# Substitutions in a minibinder against a methyltransferase type 11 domain protein

The binder covered a largely helical surface near the N-terminus of its target, a methyltransferase type 11 domain-containing protein from Pseudomonadota. The site comprised a helix bearing lysines and hydrophobic side chains, a tryptophan-containing loop, the next helix, and an adjoining patch from much later in the chain.

Target sequence: MNNDDTYEKKYRILRQQNLDAWTGEGYARAWGQLNHIFDMLNKENLFPAPPAKFLELGCGNAAMSSQLMAQKGYDVYGIDISPTAITWANERFASLNLKGSFYVDNVCNISHFPSESFDIIYDGSCLHCIIGEDRLTCFAEMKRLIKPDGILIISTMCGLPKQQEDINNYNDENYQLYQNNQPWRTLKPLELIKKEITNSGFSINYIHVNDNPWWDHATIVCEKN

Starting binder, 63 residues in three helices: MKFEKLSKEDREAINEIFFKYFLRGGSDEAQERAFEELKEKAEKEGNKDLAEVVQEILEELYG

A model of the two together, with the target as the first chain:
């Protein structure tokens, strides 16, 4: 509740600016990095060709992966728990004349789509926001929604906290970061994330790990067993 | 919040803190600290509108 409430509040504040909030130098670099990652995956023959169906989990206002994939000709869908972000995502796509469909939904119980609907499911840094046993239900939903030949792409925090404030708020027995005495992120060593993935019925085809100042970040490409 | 009173530069400073600590990494604690530093800078420069907006953000998110 409090993590979801703060998440929605951040989107409400961003909307008050009545601008594309993601237009600075940081956004341009992040866009370039994302495009590079997807181009690299395409060169590895890991990406179904457009107009394949693409679902982004935790799509926010659709300014990153969903927008990029729609521009590349994919049939784009996205879900997020934030009603403000979803309203914004649909308005963004309309204003850019992009095809995409965005819904308010919970990644642990996705009601909008039938089983085996998607060629690509992309975790847009949503899975690391899921705490405890809800992670198992999220994996089950991803497995249910992905087509037999489809791919799952996970973009997640991994490793250990690198900054003292994060170390001070980290429980290394359950791999959770805390704020206000509540867990708000899961931060696991990469090998434990890999075990979660394989135990959930996926095979891992590719891993790319980036450093950053707070923790490592992994892009993991999986297929349904 | 009165974002229309802010210069383009001041709005961009707020957006960069959200982008860096909401989308790209870091903790809410680090975001709170970044906003506190922006507020202090605004106060020292006599930028009352920016200081007020940032204080409202801090109260809404972390107060």
């Amino acid at each position: 509740m409090n993590n979801d409430d703060t998440y929605e509040k951040k989107y409400r504040i961003l909307r008050q600016q009545n601008l594309d909030a993601w237009t600075g130098e940081g956004y341009a670099r992040a866009w370039g990095q994302l495009n590079h990652i997807f181009d690299m995956l395409n060169k590895e023959n890991l990406f179904p060709a457009p107009p394949a169906k693409f679902l982004e989990l935790g799509c926010g206002n659709a300014a990153m992966s969903s927008q990029l994939m729609a521009q590349k000709g994919y049939d784009v869908y996205g879900i997020d728990i934030s009603p403000t972000a979803i309203t914004w995502a649909n308005e963004r796509f309309a204003s850019l004349n992009l095809k995409g469909s965005f819904y308010v939904d919970n990644v642990c119980n996705i009601s909008h789509f039938p089983s085996e609907s998607f060629d690509i499911i992309y975790d847009g840094s949503c899975l690391h926001c899921i705490i405890g046993e809800d992670r198992l239900t999220c994996f089950a939903e991803m497995k249910r929604l992905i087509k037999p030949d489809g791919i799952l792409i996970i973009s997640t925090m991994c490793g250990l906290p690198k900054q003292q404030e994060d170390i001070n708020n980290y429980n290394d027995e359950n791999y959770q970061l805390y704020q206000n005495n509540q867990p708000w992120r899961t931060l696991k060593p990469l090998e434990l994330i890999k075990k979660e993935i394989t135990n959930s019925g996926f095979s891992i085809n590719y891993i790319h790990v980036n450093d950053n100042p707070w923790w490592d970040h992994a892009t993991i490409v999986c297929e349904k067993n | 919040m009165k974002f229309e009173k802010l210069s383009k530069e001041d709005r961009e400073a707020i957006n960069e803190i959200f982008f860096k600590y909401f989308l790209r990494g870091g903790s809410d604690e680090a975001q709170e600290r970044a906003f506190e530093e922006l507020k202090e800078k605004a106060e020292k420069e006599g930028n009352k509108d920016l200081a007020e907006v940032v204080q409202e953000i801090l109260e809404e998110l972390y107060g």

All structures and binding effects here were computed, and would need experiments to confirm them.

1. The predicted consequence of Phe19 to Leu, in the binder's first helix, was preserved binding. The ring had lain against target Trp22, Gly26, Tyr27 and Ala30, whereas leucine reached only Trp22 and Gly26. New contacts elsewhere, including a backbone hydrogen bond from binder Met1 to target Gln17, may have compensated. The starting design remained the baseline.

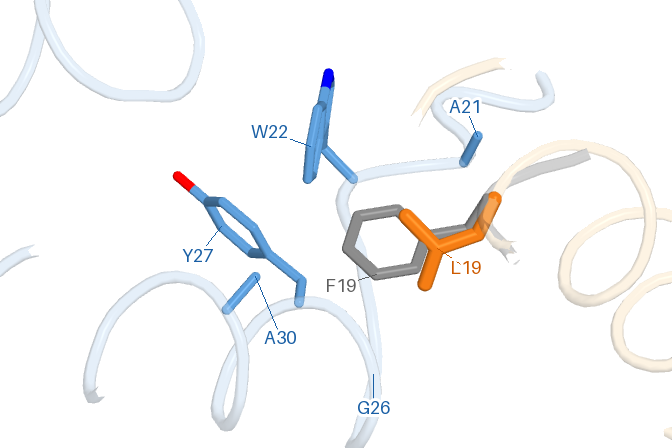
Phe19 to Leu, with the old side chain in gray, the new one in orange, and target residues including Trp22, Gly26, Tyr27 and Ala30 in blue. Dashes in these pictures mark polar contacts in a single prediction; the description keeps to bonds found in a majority of the models.

2. Arg11 to Leu, also in the first helix, stabilized the modelled complex. Arginine had rested against target Leu19, while leucine only grazed Leu19 and Gln17, so local packing hardly explained the gain. Elsewhere, binder Tyr62 gained a hydrogen bond to target Lys10, and binder Leu23 and Arg24 met target Ala21 and Trp22, although contacts with target Ala30 and Gln33 lapsed. This candidate became the baseline.

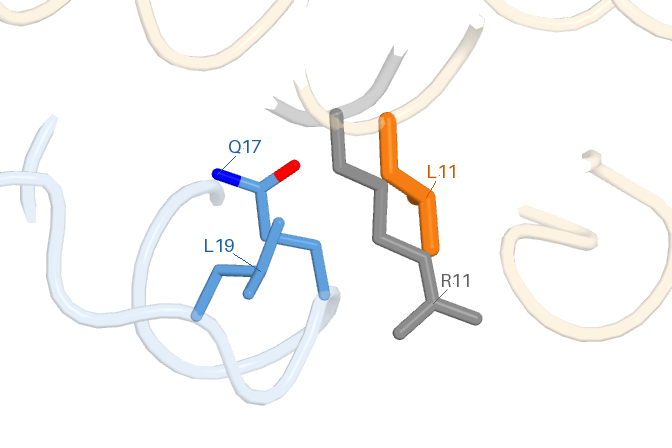
Arg11 to Leu beside target Gln17 and Leu19.

3. With Phe18 to Val in the first helix, the baseline was predicted to be by far the better binder. Phenylalanine had spanned target Lys10, Ile13 and Leu14. Valine kept Leu14 and met Trp22 but lost the others, probably because a short, branched side chain could not cover that helical face. Phe18 stayed.

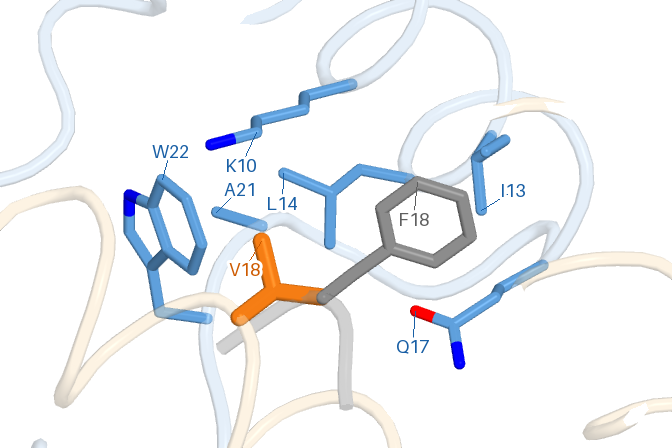
Phe18 to Val with target Lys10, Ile13, Leu14 and Trp22.

4. Judged against the baseline, Asn15 to Tyr gave a far looser predicted hold. This first-helix position kept its contact with target Ala21, adding a hydrogen bond to that residue's backbone and a contact with target Leu14. However, binder Phe19, Leu23 and Arg24 lost contacts at target Ala21 and Trp22, suggesting that the bulky ring gained its place at their expense. Asn15 was retained.

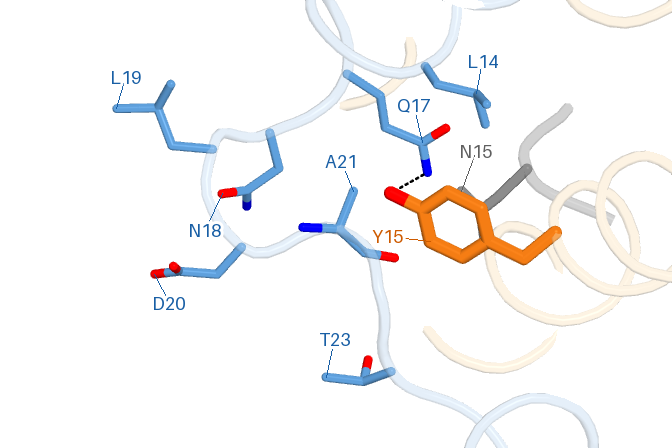
Asn15 to Tyr among target residues including Leu14, Leu19, Ala21 and Thr23.

5. Ile57 to Met, in the third helix, preserved predicted binding. Both hydrophobic side chains touched target Ile13, and binder Glu60 lost its contact with that residue at no apparent cost. The baseline kept isoleucine.

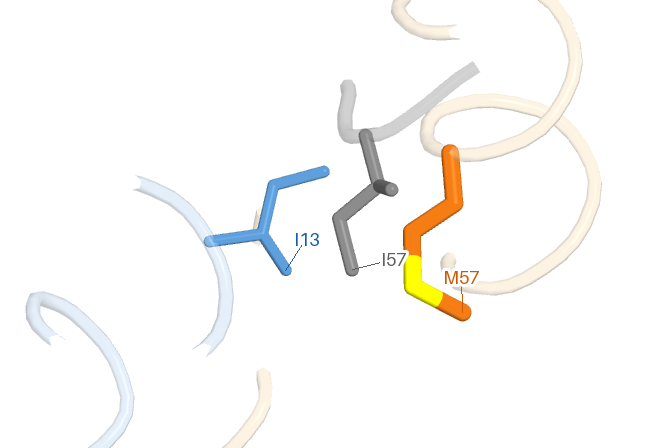
Ile57 to Met next to target Ile13.

6. The computed outcome of Phe3 to Tyr, in the binder's N-terminal loop, was a less stable complex. The ring shifted from target Gln16 and Gln17 to Gln17 and Leu19. Binder Met1 lost target Ile13, and binder Glu60 lost its backbone hydrogen bond to target Lys9. Accommodating the hydroxyl may have unsettled this edge of the interface, and the candidate was dropped.

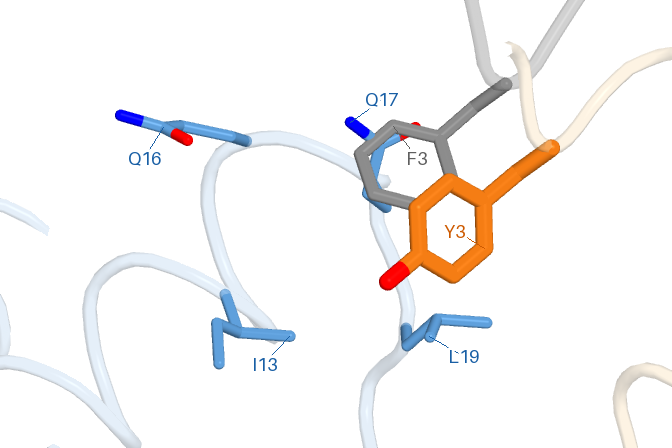
Phe3 to Tyr with target Ile13, Gln16, Gln17 and Leu19.

7. Tyr62 to Ile, near the end of the third helix, left the baseline the better predicted binder. Tyrosine had hydrogen-bonded to target Lys10, whereas isoleucine, lacking a polar side-chain group, found no lasting partner. Binder Phe18 also lost touch with that lysine, so poorer engagement of Lys10 was a plausible cause. Tyr62 stayed.

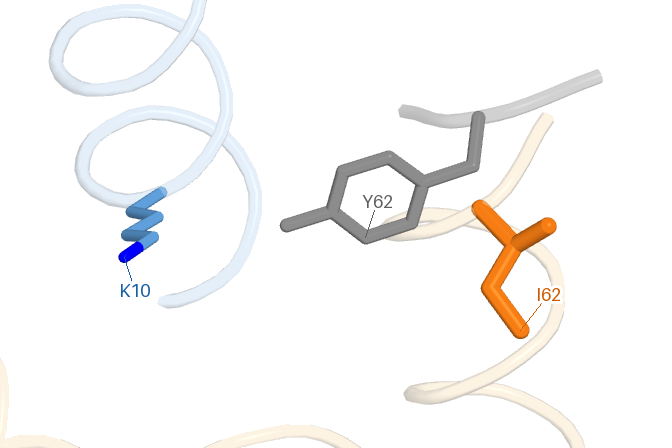
Tyr62 to Ile beside target Lys10.

8. Against the baseline, the Leu61 to Glu candidate's modelled hold was far looser. From the third helix, leucine had nestled against target Lys9, Lys10 and Ile13. Glutamate kept Ile13 and formed a salt bridge with Lys10, but lost Lys9, while binder Leu23 and Arg24 came away from the target loop. The charge pair apparently could not replace nonpolar packing along the lysines' aliphatic stems. Leucine was retained.

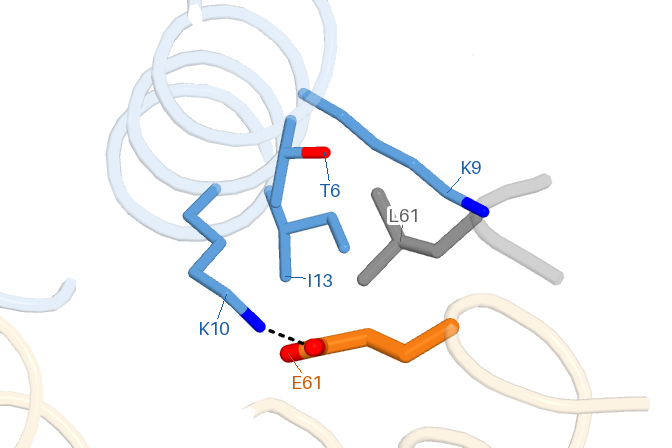
Leu61 to Glu with target Thr6, Lys9, Lys10 and Ile13.

9. The consequence of Glu12 to Ile, in the first helix, was stronger predicted binding. Glutamate had made no persistent contact, but isoleucine reached target Thr23, whose methyl group offers a small nonpolar surface. Binder Phe3 also gained target Ile13, binder Leu11 made a backbone hydrogen bond to target Gln17, and binder Asn15 moved from target Ala21 to Trp22. These gains seemingly outweighed contacts lost by binder Leu23 and Arg24. Ile12 joined Leu11 in the baseline.

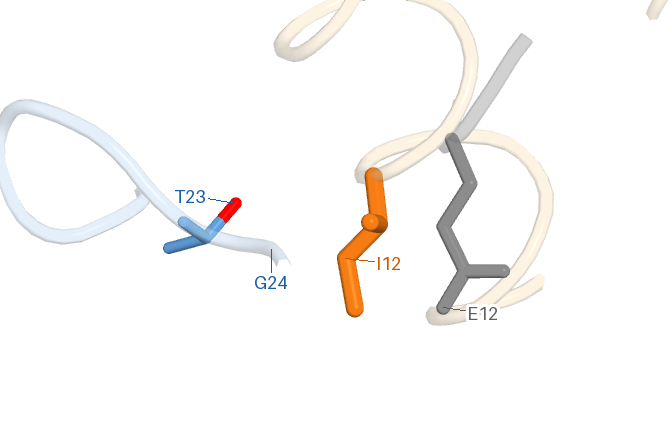
Glu12 to Ile beside target Thr23 and Gly24.

10. Phe18 to Tyr destabilized the modelled complex. The ring still covered target Lys10, Ile13 and Leu14, but binder Ile12 lost target Thr23 and binder Phe22 lost target Leu14. The hydroxyl found no hydrogen-bond partner on the target. Together with the valine result, this suggested a need for both size and nonpolar character, and Phe18 was kept.

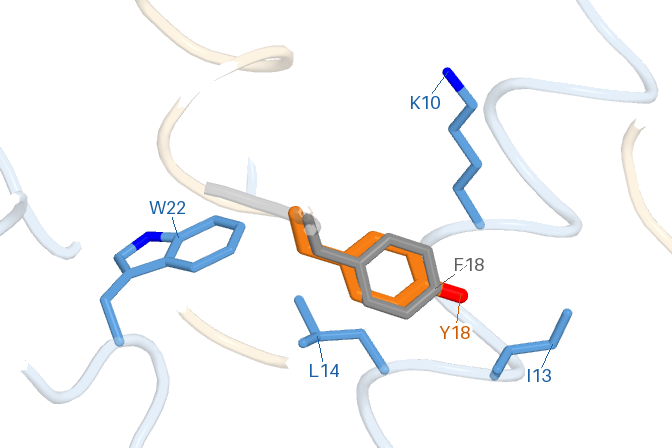
Phe18 to Tyr with target Lys10, Ile13, Leu14 and Trp22.

11. With Ala30 to Lys in the binder's second helix, the candidate was expected to outperform the baseline. Alanine had had no regular partner. Lysine extended along target Glu165 and Trp214 and formed a salt bridge with Asp166. No other contacts changed, so the gain probably came from matching a long, positive side chain to this acidic and aromatic patch. Lys30 was carried forward.

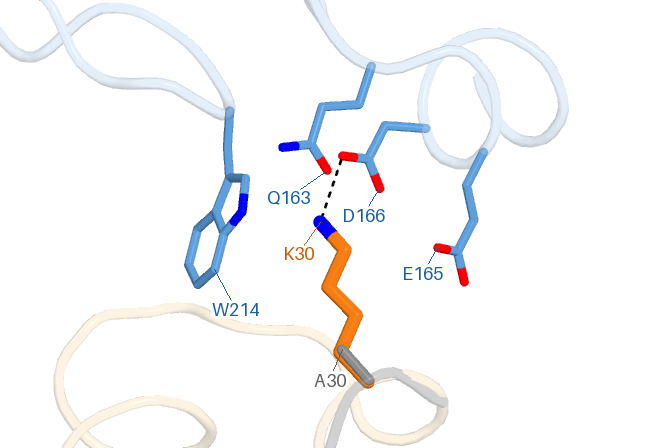
Ala30 to Lys with target Gln163, Glu165, Asp166 and Trp214.

12. Judged against the new baseline, Leu61 to Trp greatly loosened the predicted hold. The indole kept target Lys9 and Lys10 and reached Thr6, but lost Ile13, as did binder Glu60. Taken with the glutamate result, this pointed to a site suited to a medium-sized hydrophobic residue. Leu61 stayed.

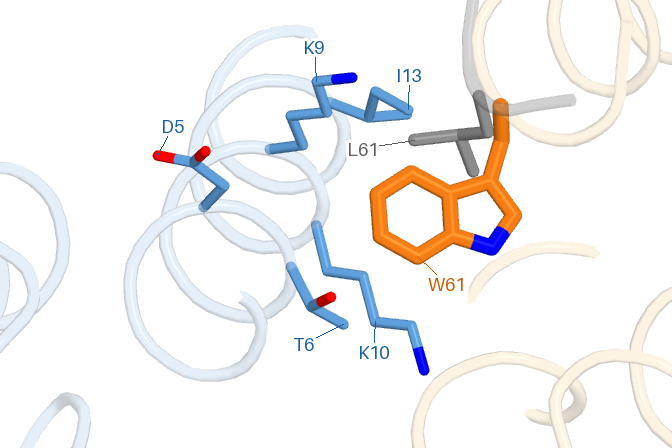
Leu61 to Trp with target Thr6, Lys9, Lys10 and Ile13.

13. Glu32 to Lys, in the second helix, preserved computed binding. Neither side chain engaged the target consistently. A close approach of like charges between binder Glu29 and target Glu165 disappeared, but brought no evident benefit, and the baseline stood.

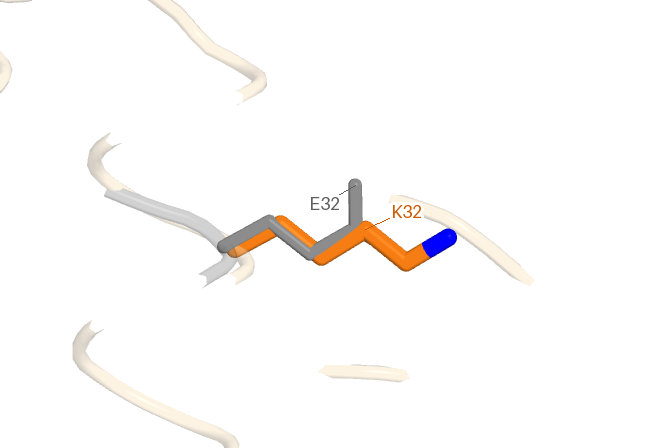
Glu32 to Lys, with no target residue near enough to be drawn.

14. Phe19 to Leu, now tried on the updated baseline, destabilized the predicted complex. Leucine kept target Trp22, Gly26 and Tyr27 but again missed Ala30. This time binder Glu16 also lost target Gly24, and binder Lys20 and Tyr21 lost target Trp214, with nothing gained in return. The same substitution had been neutral earlier, so its cost appeared to depend on the surrounding interface. It was not adopted.

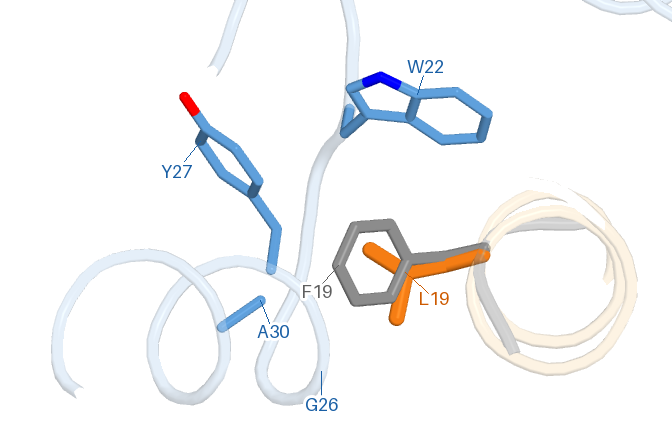
Phe19 to Leu with target Trp22, Gly26, Tyr27 and Ala30.

15. With Asp10 to Glu in the first helix, the candidate was predicted to match the baseline as a binder. The charge was conserved, and neither residue held a contact with the target. Binder Lys20 and Tyr21 lost target Trp214 here too, suggesting that those contacts alone mattered little. Asp10 stayed.

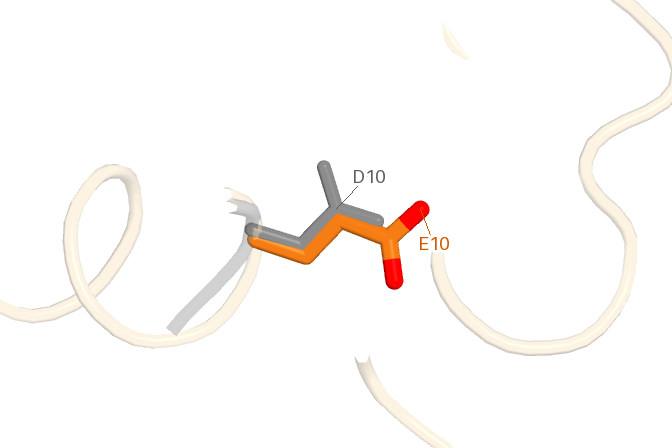
Asp10 to Glu, with no target residue close enough to show.

16. Relative to the baseline, Phe19 to Tyr gave a looser computed hold. Tyrosine kept target Trp22, Gly26 and Tyr27 and hydrogen-bonded to the Gly26 backbone, but lost Ala30. That contact had been lost before without harm, so the cost of partly burying a hydroxyl may also have contributed. Phenylalanine was retained.

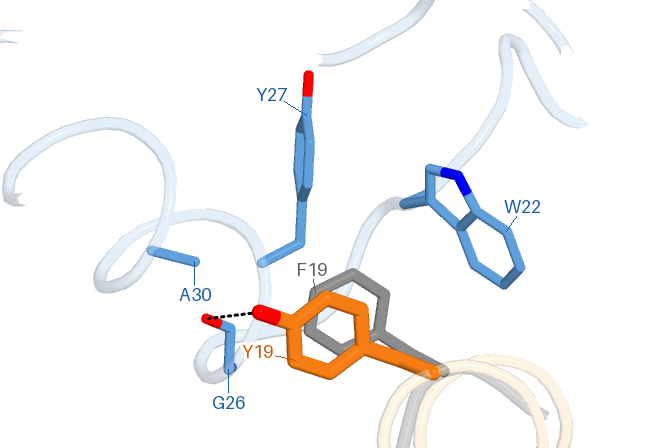
Phe19 to Tyr with target Trp22, Gly26, Tyr27 and Ala30.

17. The consequence of Phe3 to Tyr on this baseline was weaker predicted binding. The ring kept target Gln16 and Gln17 but traded packing against Ile13 for a hydrogen bond to its backbone. Binder Met1 lost its backbone hydrogen bond to target Gln16. As before, the hydroxyl seemed to disturb the binder's N-terminal loop, and Phe3 stayed.

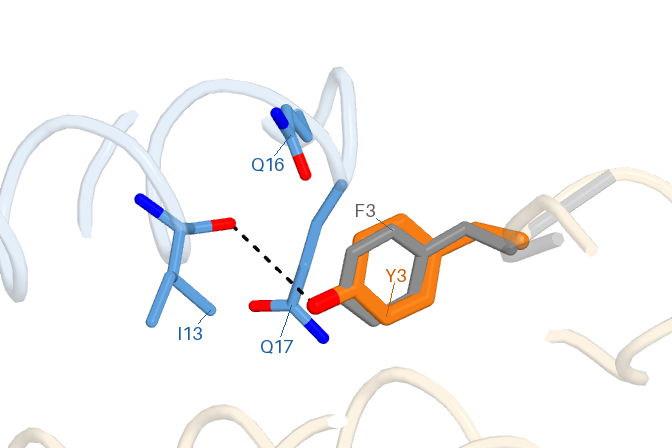
Phe3 to Tyr with target Ile13, Gln16 and Gln17.

The best design was candidate 11, which combined Arg11 to Leu, Glu12 to Ile and Ala30 to Lys. It was predicted to bind far better than the starting design, and its interface was modelled with confidence.

Final sequence: MKFEKLSKEDLIAINEIFFKYFLRGGSDEKQERAFEELKEKAEKEGNKDLAEVVQEILEELYG

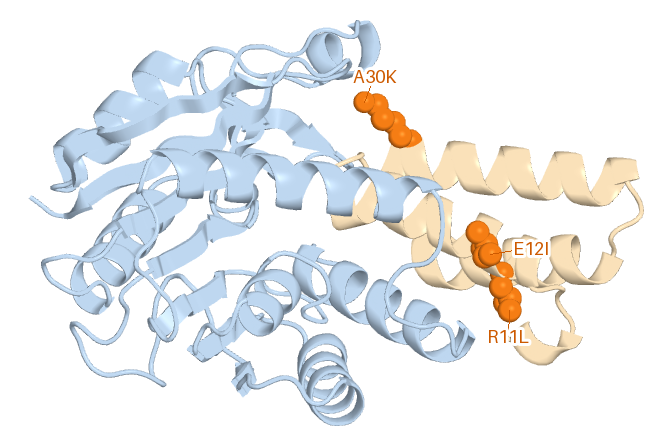
The final complex, with the target in pale blue, the binder in pale orange, and the substituted Leu11, Ile12 and Lys30 side chains as orange spheres.

Overall, the predictions favored a closely fitted nonpolar center. Binder Phe18 and Leu61 covered the target helix around Lys10 and Ile13, alongside the untested binder Phe22. Binder Phe19 lay over target Trp22, Gly26 and Tyr27, and binder Phe3 against target Gln16 and Gln17. Asparagine was preferred to tyrosine at binder position 15, where it ended up hydrogen-bonded to the target loop's backbone. Tyrosine was preferred to isoleucine at binder position 62, although its bond to target Lys10 was absent from the final model.

The predicted gains came at the binder's margins: leucine at 11 near target Leu19, a hydrophobic side chain at 12 for target Thr23, and a long, positive one at 30 for target Glu165, Asp166 and Trp214. The predictions argued against shrinking binder Phe18, placing an acid or a bulky ring at 61, or adding hydroxyls to the rings at 3, 18 and 19. A new hydrogen bond or salt bridge was not in itself enough to improve predicted binding where existing packing suffered.